Antibody Fv designs against an Acetobacteraceae acylphosphatase

The target was an acylphosphatase from Acetobacteraceae: MIAKSLILTGRVQGVGFRDWMMVRARRLGLAGWVRNRRDGSLEALVAGDAPAVEELLRACRRGPPGAEVVTVTEDFAEPPVEPGFVKRPTAAVAGQG

The starting Fv, numbered sequentially along each chain, was: VH: EVQLVESGGGLVQPGRSLTLSCGASGFTFSNLIMHWVRQAPGKGLEWVSGIRPINGRIGYADSVKGRFIISRDNAKNSLYLHMRSLTAEDTALYYCAKETVSPGNLDEYSIYWGQGTLVTVSS VL: QSVLTQPPSVSAAPGQKVAISCSGSTSKYKNLDISWYQQFPGTAPKLLLYDDKKRPSGIPDRFSGSKSGTSATLGITGLQTGDEAVYFCSTSDAYFVVMLFGGGTKLTVL

Computed backbone of the complex, before any changes:
Amino acid sequence: MIAKSLILTGRVQGVGFRDWMMVRARRLGLAGWVRNRRDGSLEALVAGDAPAVEELLRACRRGPPGAEVVTVTEDFAEPPVEPGFVKRPTAAVAGQG
Amino acid sequence: EVQLVESGGGLVQPGRSLTLSCGASGFTFSNLIMHWVRQAPGKGLEWVSGIRPINGRIGYADSVKGRFIISRDNAKNSLYLHMRSLTAEDTALYYCAKETVSPGNLDEYSIYWGQGTLVTVSS
Amino acid sequence: QSVLTQPPSVSAAPGQKVAISCSGSTSKYKNLDISWYQQFPGTAPKLLLYDDKKRPSGIPDRFSGSKSGTSATLGITGLQTGDEAVYFCSTSDAYFVVMLFGGGTKLTVL
């Protein structure tokens, strides 16, 4: 089991990316969350078995139709404490909960 | 088509141990969790335990925690339930269940059930 | 309690409709998707709905589902005598490895 913090840049907002990621994360048995950031990026916490996390990361480089992902930055993170994979409100400041 | 076959049930005295097996056959694309679910006669469904397929996290219902041990043998495509300290409250039909998704279409979800193996705990 | 609560029984005439409720309290599982199962006597449960409202192949559209907050509903229209069964709601999470079932609702078609 691993947990990663993700930052995606490019055309990643307004293209249904959060809903798209939520469905796929849930099917892969992953826990965490996804949200927009005020700087136009997409932020996520993703936790689960390493192959499932890598599969989601691979899918995120393409994203939903209409997305244009420029960078995907990943760092190790603390695992989530609550079940599920959910959308969170837009962050007022980068990296703030 | 996926088929699940449970075995190892029977009549056992209280306080004794029993091991259930579930053999899986047929092709699956991707596995999420395998489960043991039981149903006492005339009662509802009760989740017992689950295991992620790659030696991941294991879950137990509170009613069996510390007494039951779930395990999996990926080479034999088999799931096990080692039951210790059995009581009359463990009498039930024990189902094996397998949640799967298609690797090519993560919107497709399936769950497969066996026919169950009966465990009777009685003096 | 953090269990899924269902009415023990419901009934309606052939051709009518019913709704079967499934409610969780303020459970930590409130954000999880609901599945619905149909069980006839002597058989294994059969998946009717997953992801709150999606039907597997072979399930007719007279079975429908919805979820609002911690409450979910299975709707059945055009009731048939062959719909007499016990219906369970369920939720699961693969990361924490947990599965919960409601107590079941016996549907009688009069």
């Amino acid at each position: 089991m691993i947990a990663k913090s993700l930052i995606l840049t490019g055309r990643v907002q307004g293209v249904g990316f959060r809903d798209w990621m939520m469905v796929r994360a849930r099917r892969l048995g992953l826990a965490g969350w996804v949200r927009n950031r005020r700087d136009g990026s997409l932020e996520a916490l993703v936790a689960g078995d390493a192959p499932a996390v890598e599969e989601l990361l691979r899918a995120c480089r393409r994203g939903p139709p209409g997305a244009e992902v420029v960078t995907v930055t990943e760092d190790f993170a603390e695992p989530p404490v609550e079940p599920g994979f959910v959308k969170r409100p837009t962050a007022a400041v980068a990296g703030q909960g | 088509e996926v088929q699940l076959v449970e075995s190892g049930g029977g009549l056992v005295q209280p306080g004794r141990s029993l091991t259930l097996s579930c053999g899986a056959s047929g092709f699956t694309f991707s596995n999420l969790i395998m489960h043991w679910v039981r149903q006492a006669p005339g009662k509802g469904l009760e989740w017992v335990s689950g295991i992620r397929p790659i030696n991941g996290r294991i879950g137990y219902a509170d009613s069996v925690k510390g007494r039951f041990i779930i395990s999996r043998d990926n080479a034999k495509n088999s799931l096990y339930l080692h039951m210790r300290s059995l009581t009359a409250e463990d009498t039930a039909l024990y189902y094996c269940a397998k949640e799967t998704v298609s690797p090519g279409n993560l919107d497709e979800y399936s769950i497969y059930w066996g026919q169950g193996t009966l465990v009777t705990v009685s003096s | 309690q953090s269990v899924l609560t269902q009415p023990p029984s419901v009934s309606a005439a052939p051709g009518q409709k019913v709704a079967i409720s499934c409610s969780g309290s303020t459970s930590k599982y409130k954000n999880l998707d609901i599945s619905w199962y149909q069980q006839f006597p002597g058989t294994a449960p059969k998946l009717l709905l997953y992801d709150d409202k999606k039907r597997p192949s072979g399930i007719p559209d007279r079975f429908s589902g919805s979820k609002s907050g911690t409450s979910a509903t299975l709707g059945i229209t055009g009731l048939q005598t062959g719909d007499e069964a016990v219906y369970f709601c369920s939720t699961s999470d693969a990361y924490f490895v947990v599965m919960l079932f409601g107590g079941g609702t016996k549907l009688t078609v009069l």

All structures and effects described here were computed predictions, and none was measured.

The first design made the heavy-chain substitution L32R in CDR-H1. The leucine had no assignable contacts, because the starting Fv could not be placed reliably on the target. The takeaway for L32R was that predicted binding deteriorated. The placement remained uncertain, and the start was kept.

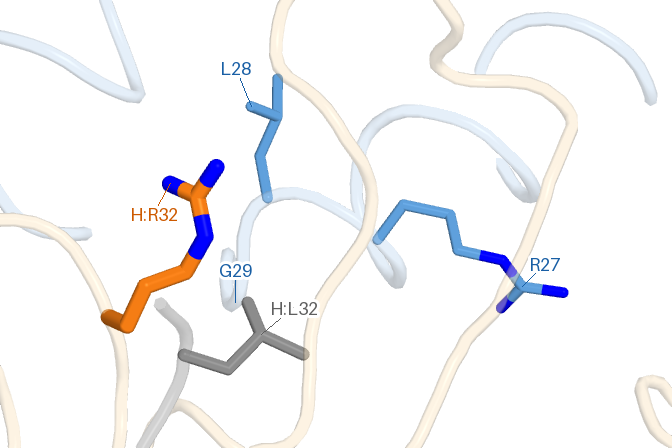
Heavy-chain L32R near target R27, L28 and G29, with the old side chain gray, the new one orange and target residues blue. Only one of the repeated predictions is pictured each time, with dashes for its possible hydrogen bonds; only those that persist from model to model count as bonds in the text.

Heavy-chain D107Y replaced a CDR-H3 aspartate, also without known partners, with an aromatic ring. The sequence containing it was predicted to bind more loosely than the start. No dependable binding mode emerged to explain why.

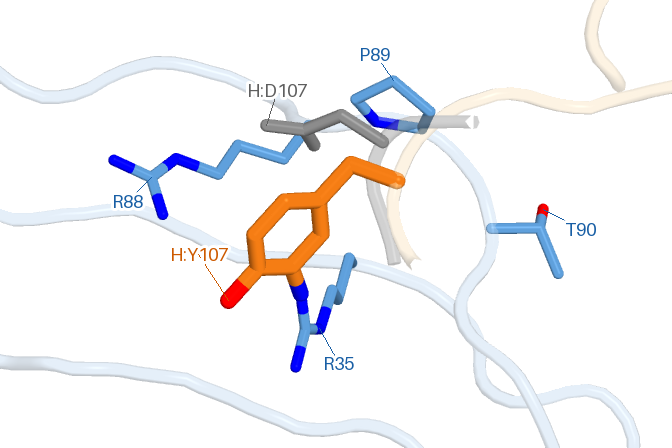
Heavy-chain D107Y with target R35, R88, P89 and T90.

Light-chain F96L shrank a CDR-L3 side chain whose contacts were likewise unknown. With leucine swapped in, the Fv ended up a weaker predicted binder, still without a settled position.

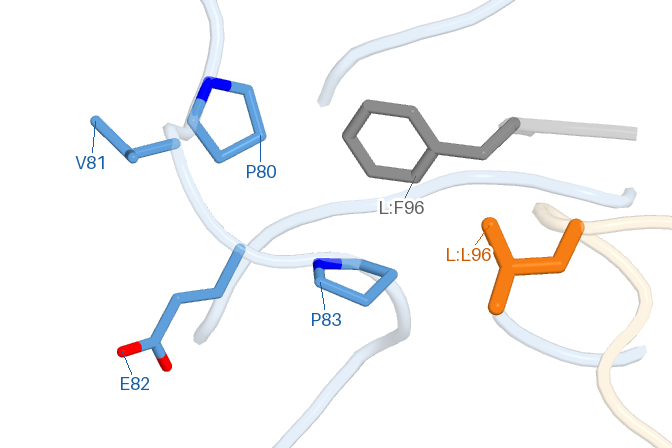
Light-chain F96L with target P80, V81, E82 and P83.

The next design combined heavy-chain R52N/L106P, in CDR-H2 and CDR-H3, with light-chain F96K. None of the original residues had an established contact. Modelled binding deteriorated relative to the start. The complex stayed ill defined, and no single substitution could be blamed.

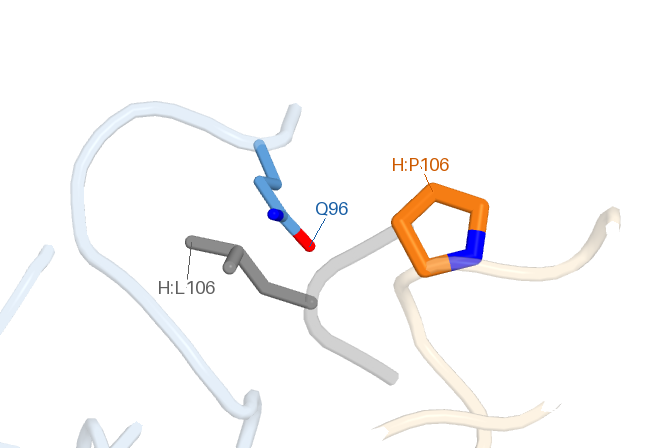
Heavy-chain L106P with target Q96.

Light-chain F96W put a larger ring in place of the same unplaced phenylalanine. This sequence was expected to bind more loosely than the start, and again gave no trustworthy contacts to interpret.

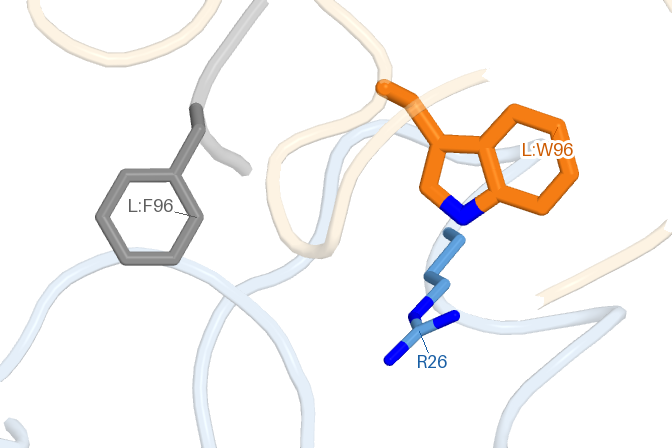
Light-chain F96W with target R26.

Heavy-chain L32R/M34E in CDR-H1 came together with light-chain D51F in CDR-L2, all at positions without defined partners. With these swapped in, the Fv ended up a far stronger predicted binder and became the best design so far. It now had a credible placement. Heavy-chain R32 hydrogen-bonded to the backbone of target R27, light-chain F51 lay against that same arginine, and heavy-chain E34 made no consistent contact. An aromatic ring suits the flat, charged end of an arginine, which may have helped. L32R had not sufficed alone, but the credit could not be divided further.

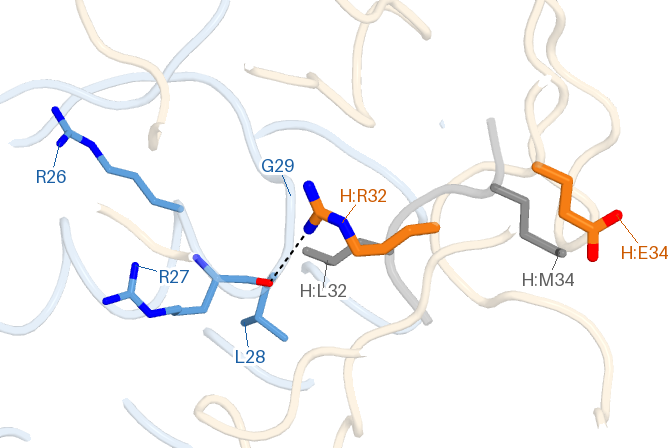
Heavy-chain L32R/M34E with target R26, R27, L28 and G29.

On that background, heavy-chain L106A was combined with light-chain Y95N/F96I. Heavy-chain L106 had rested on target R27 and L28. Light-chain Y95 had touched target M1, A31, A47, G48 and P80, while its neighbor F96 met target V81, E82 and P83. The takeaway was a sharp deterioration in predicted binding. The reliable placement vanished, probably because trimming three large side chains removed too much nonpolar surface at once.

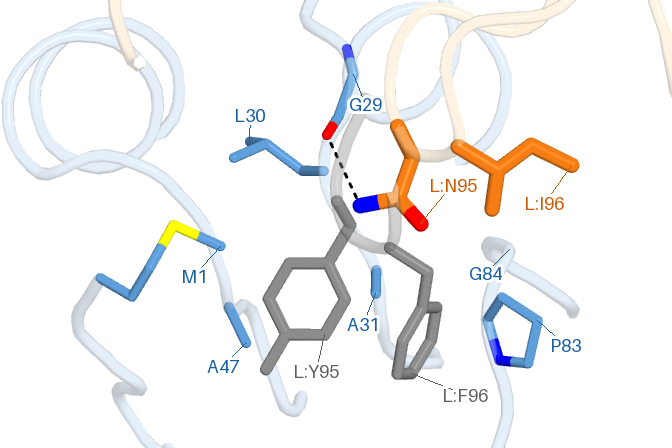
Light-chain Y95N/F96I with target M1, G29, L30, A31, A47, P83 and G84.

Light-chain F96K was then tried alone, replacing the ring that lay along target V81, E82 and P83. The sequence containing it was predicted to bind more tightly and became the best design so far. The lysine held no lasting contact, but the Fv shifted. Heavy-chain R52 gained a hydrogen bond to the backbone of target L28, heavy-chain I54 met target D49, and the heavy-chain G104 backbone bonded to target E55. Heavy-chain R57 left target M1, heavy-chain L106 stopped resting on target R27, and light-chain Y29 left target P83. The benefit seemed to come from the new orientation, with lysine a comfortable residue to leave in solvent.

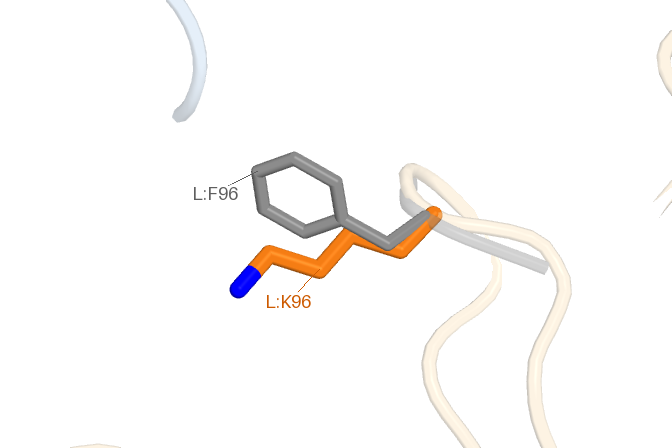
Light-chain F96K, with no target residue near enough to draw.

Light-chain D33E lengthened a CDR-L1 acid that had both leaned on target R27 and formed a salt bridge with it. With glutamate swapped in, the Fv ended up a stronger predicted binder, and this became the best design so far. The salt bridge remained while the close packing disappeared. The extra methylene may have let the charges pair with less crowding.

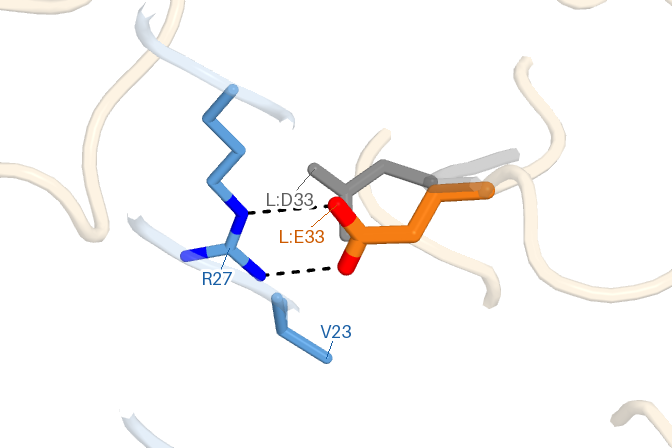
Light-chain D33E with target V23 and R27.

Heavy-chain N55R replaced a CDR-H2 asparagine that sat against target D49 and hydrogen-bonded to it. The takeaway was that modelled binding deteriorated greatly. Arginine only grazed target M1 and D49, and heavy-chain I54 lost its contact with that aspartate too. Despite the complementary charge, arginine was probably too long for a spot that fitted a short amide.

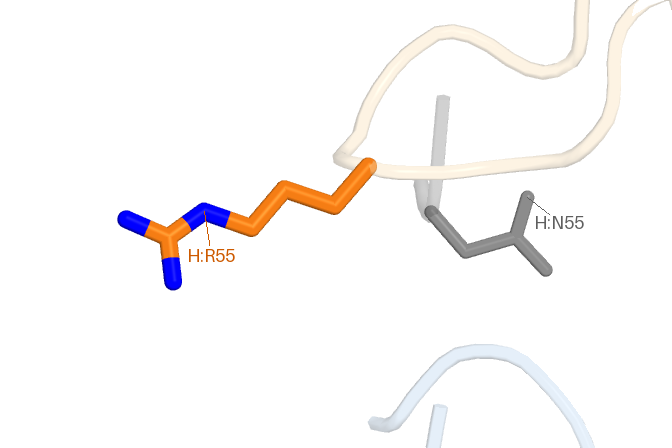
Heavy-chain N55R, with no target residue near enough to draw.

Light-chain A94H enlarged a CDR-L3 residue that had lightly brushed target R26, R27, L28 and G29, where a helix ends. This sequence was predicted to bind far more loosely than the best design so far. Histidine kept only a faint contact with target G29, suggesting that a ring could not fit where the methyl group had.

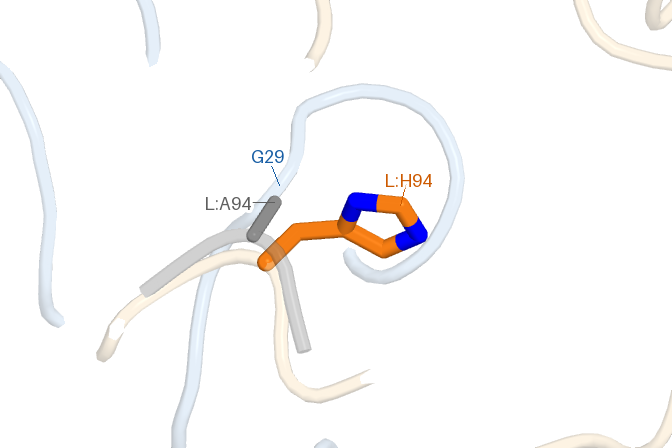
Light-chain A94H with target G29.

Heavy-chain R32S was joined with light-chain E33D/F51W. All three original residues had engaged target R27, through a backbone hydrogen bond, a salt bridge and ring packing, respectively. With these swapped in, the Fv ended up a far weaker predicted binder. It could no longer be positioned with confidence. Disturbing three partners of one arginine was a plausible cause, though their shares were unknown.

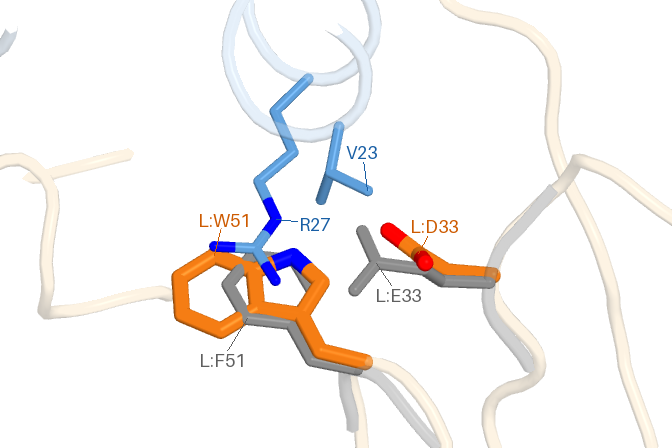
Light-chain E33D/F51W with target V23 and R27.

Light-chain K96F restored phenylalanine in place of a lysine that had no regular partner. The takeaway was that predicted binding deteriorated. The ring settled on target P83 and the Fv moved again. Heavy-chain R32 bonded to the backbone of target R26, and heavy-chain R57 and L106 regained their packing on target M1 and R27. However, heavy-chain R52 lost its bond to target L28, and heavy-chain I54 and N55 no longer lay against target D49. The ring apparently favored an orientation that cost these CDR-H2 contacts.

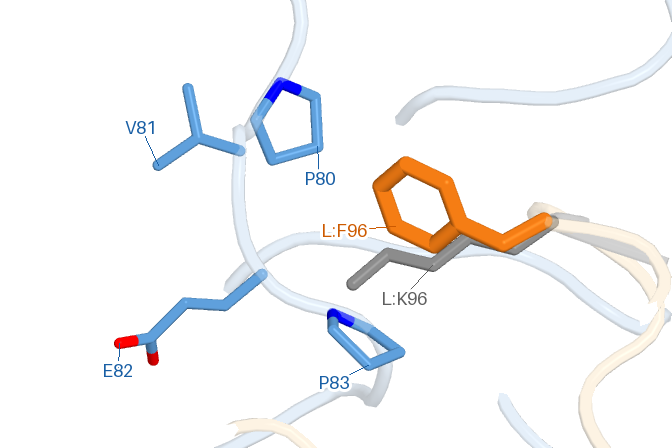
Light-chain K96F with target P80, V81, E82 and P83.

The next design carried light-chain L32F/E33D/Y95W. In that chain, L32 had made no stable contact, E33 had paired with target R27, and Y95 had covered target G29, A31, P83 and G84. The sequence was expected to bind more loosely than the best design so far. Light-chain F32 reached target R26, D33 both touched and paired with target R27, and W95 covered target L30, A31, P83 and G84. These contacts did not explain the decline, although aspartate at light-chain position 33 had already compared poorly with glutamate.

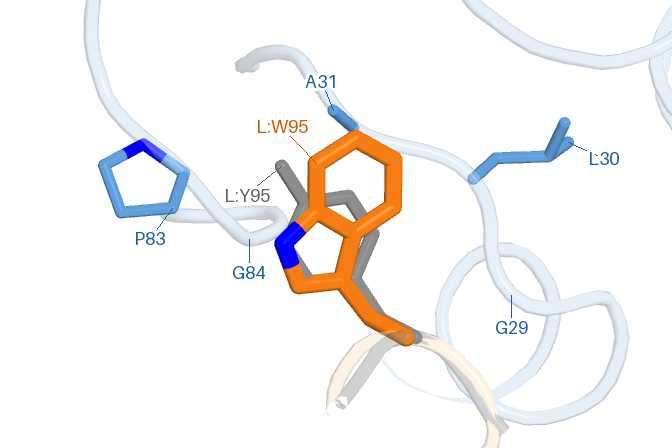
Light-chain Y95W with target G29, L30, A31, P83 and G84.

Heavy-chain G104E added an acidic side chain to the CDR-H3 glycine whose backbone bonded to target E55. With it swapped in, the Fv ended up a much weaker predicted binder. The glutamate found no steady partner, and the Fv shifted. Heavy-chain R57 gained contacts with target M1 and D49, the latter a salt bridge, and heavy-chain V101 met target R27. Heavy-chain R32 lost its bond to target R27, while heavy-chain I54 and N55 lost their packing on target D49. Repulsion from target E55, added bulk or reduced backbone freedom could each have contributed.

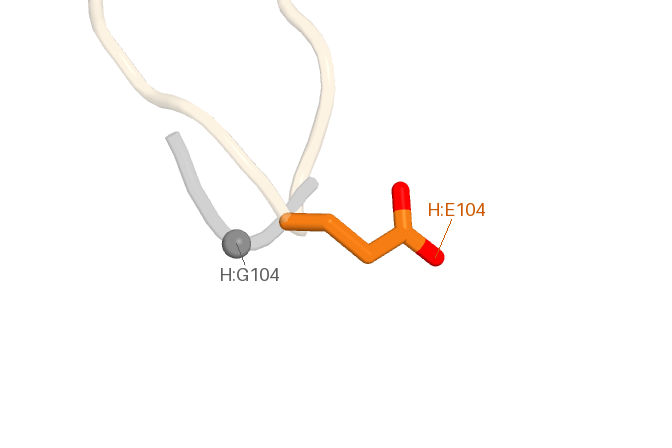
Heavy-chain G104E, with no target residue near enough to draw.

Heavy-chain R32K kept the positive charge of the residue that hydrogen-bonded to the backbone of target R27. The takeaway was that computed binding deteriorated. Lysine made no persistent contact, suggesting that arginine's reach and hydrogen-bonding geometry mattered beyond its charge.

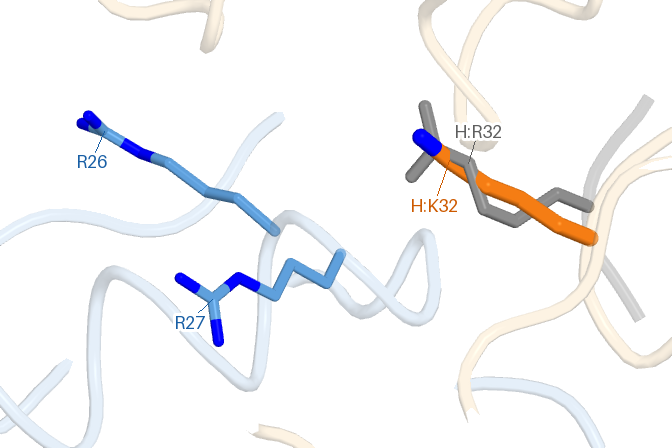
Heavy-chain R32K with target R26 and R27.

The best design overall carried heavy-chain L32R/M34E and light-chain D33E/D51F/F96K. It was predicted to bind far better than the start, although its modelled interface was only moderately certain.

Its sequence was: VH: EVQLVESGGGLVQPGRSLTLSCGASGFTFSNRIEHWVRQAPGKGLEWVSGIRPINGRIGYADSVKGRFIISRDNAKNSLYLHMRSLTAEDTALYYCAKETVSPGNLDEYSIYWGQGTLVTVSS VL: QSVLTQPPSVSAAPGQKVAISCSGSTSKYKNLEISWYQQFPGTAPKLLLYFDKKRPSGIPDRFSGSKSGTSATLGITGLQTGDEAVYFCSTSDAYKVVMLFGGGTKLTVL

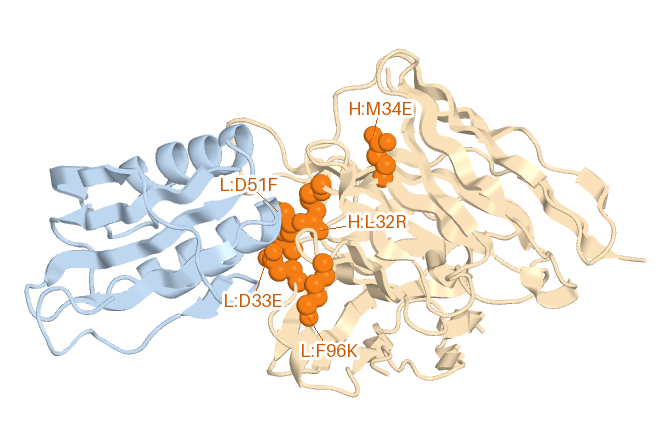
The final complex, with the target pale blue, the binder pale orange and side chains that differ from the start as orange spheres.

The predictions favored a binder built around target R27 and its helix. Acids at light-chain E33 and heavy-chain D107 paired with that arginine, with D107 also reaching target R24. Light-chain F51 supplied an aromatic face, and heavy-chain R32 and L106 bonded to the target R27 backbone. Heavy-chain L106 also provided nonpolar contact with target R24, L28 and L56. Nearby, light-chain N31 met target R26, and light-chain Y95 covered target G29, A31, P83 and G84.

At target D49, the predictions favored a short hydrogen-bonding amide at heavy-chain N55, supported by packing from heavy-chain I54 and a salt bridge from heavy-chain R52, which also bonded to the target L28 backbone. They favored glycine at heavy-chain position 104, beside target E55, and alanine at light-chain position 94. They disfavored the larger residues tried at those two positions and at heavy-chain 55, lysine at heavy-chain 32, aspartate at light-chain 33, and phenylalanine at light-chain 96, where a lysine with no steady contact did better.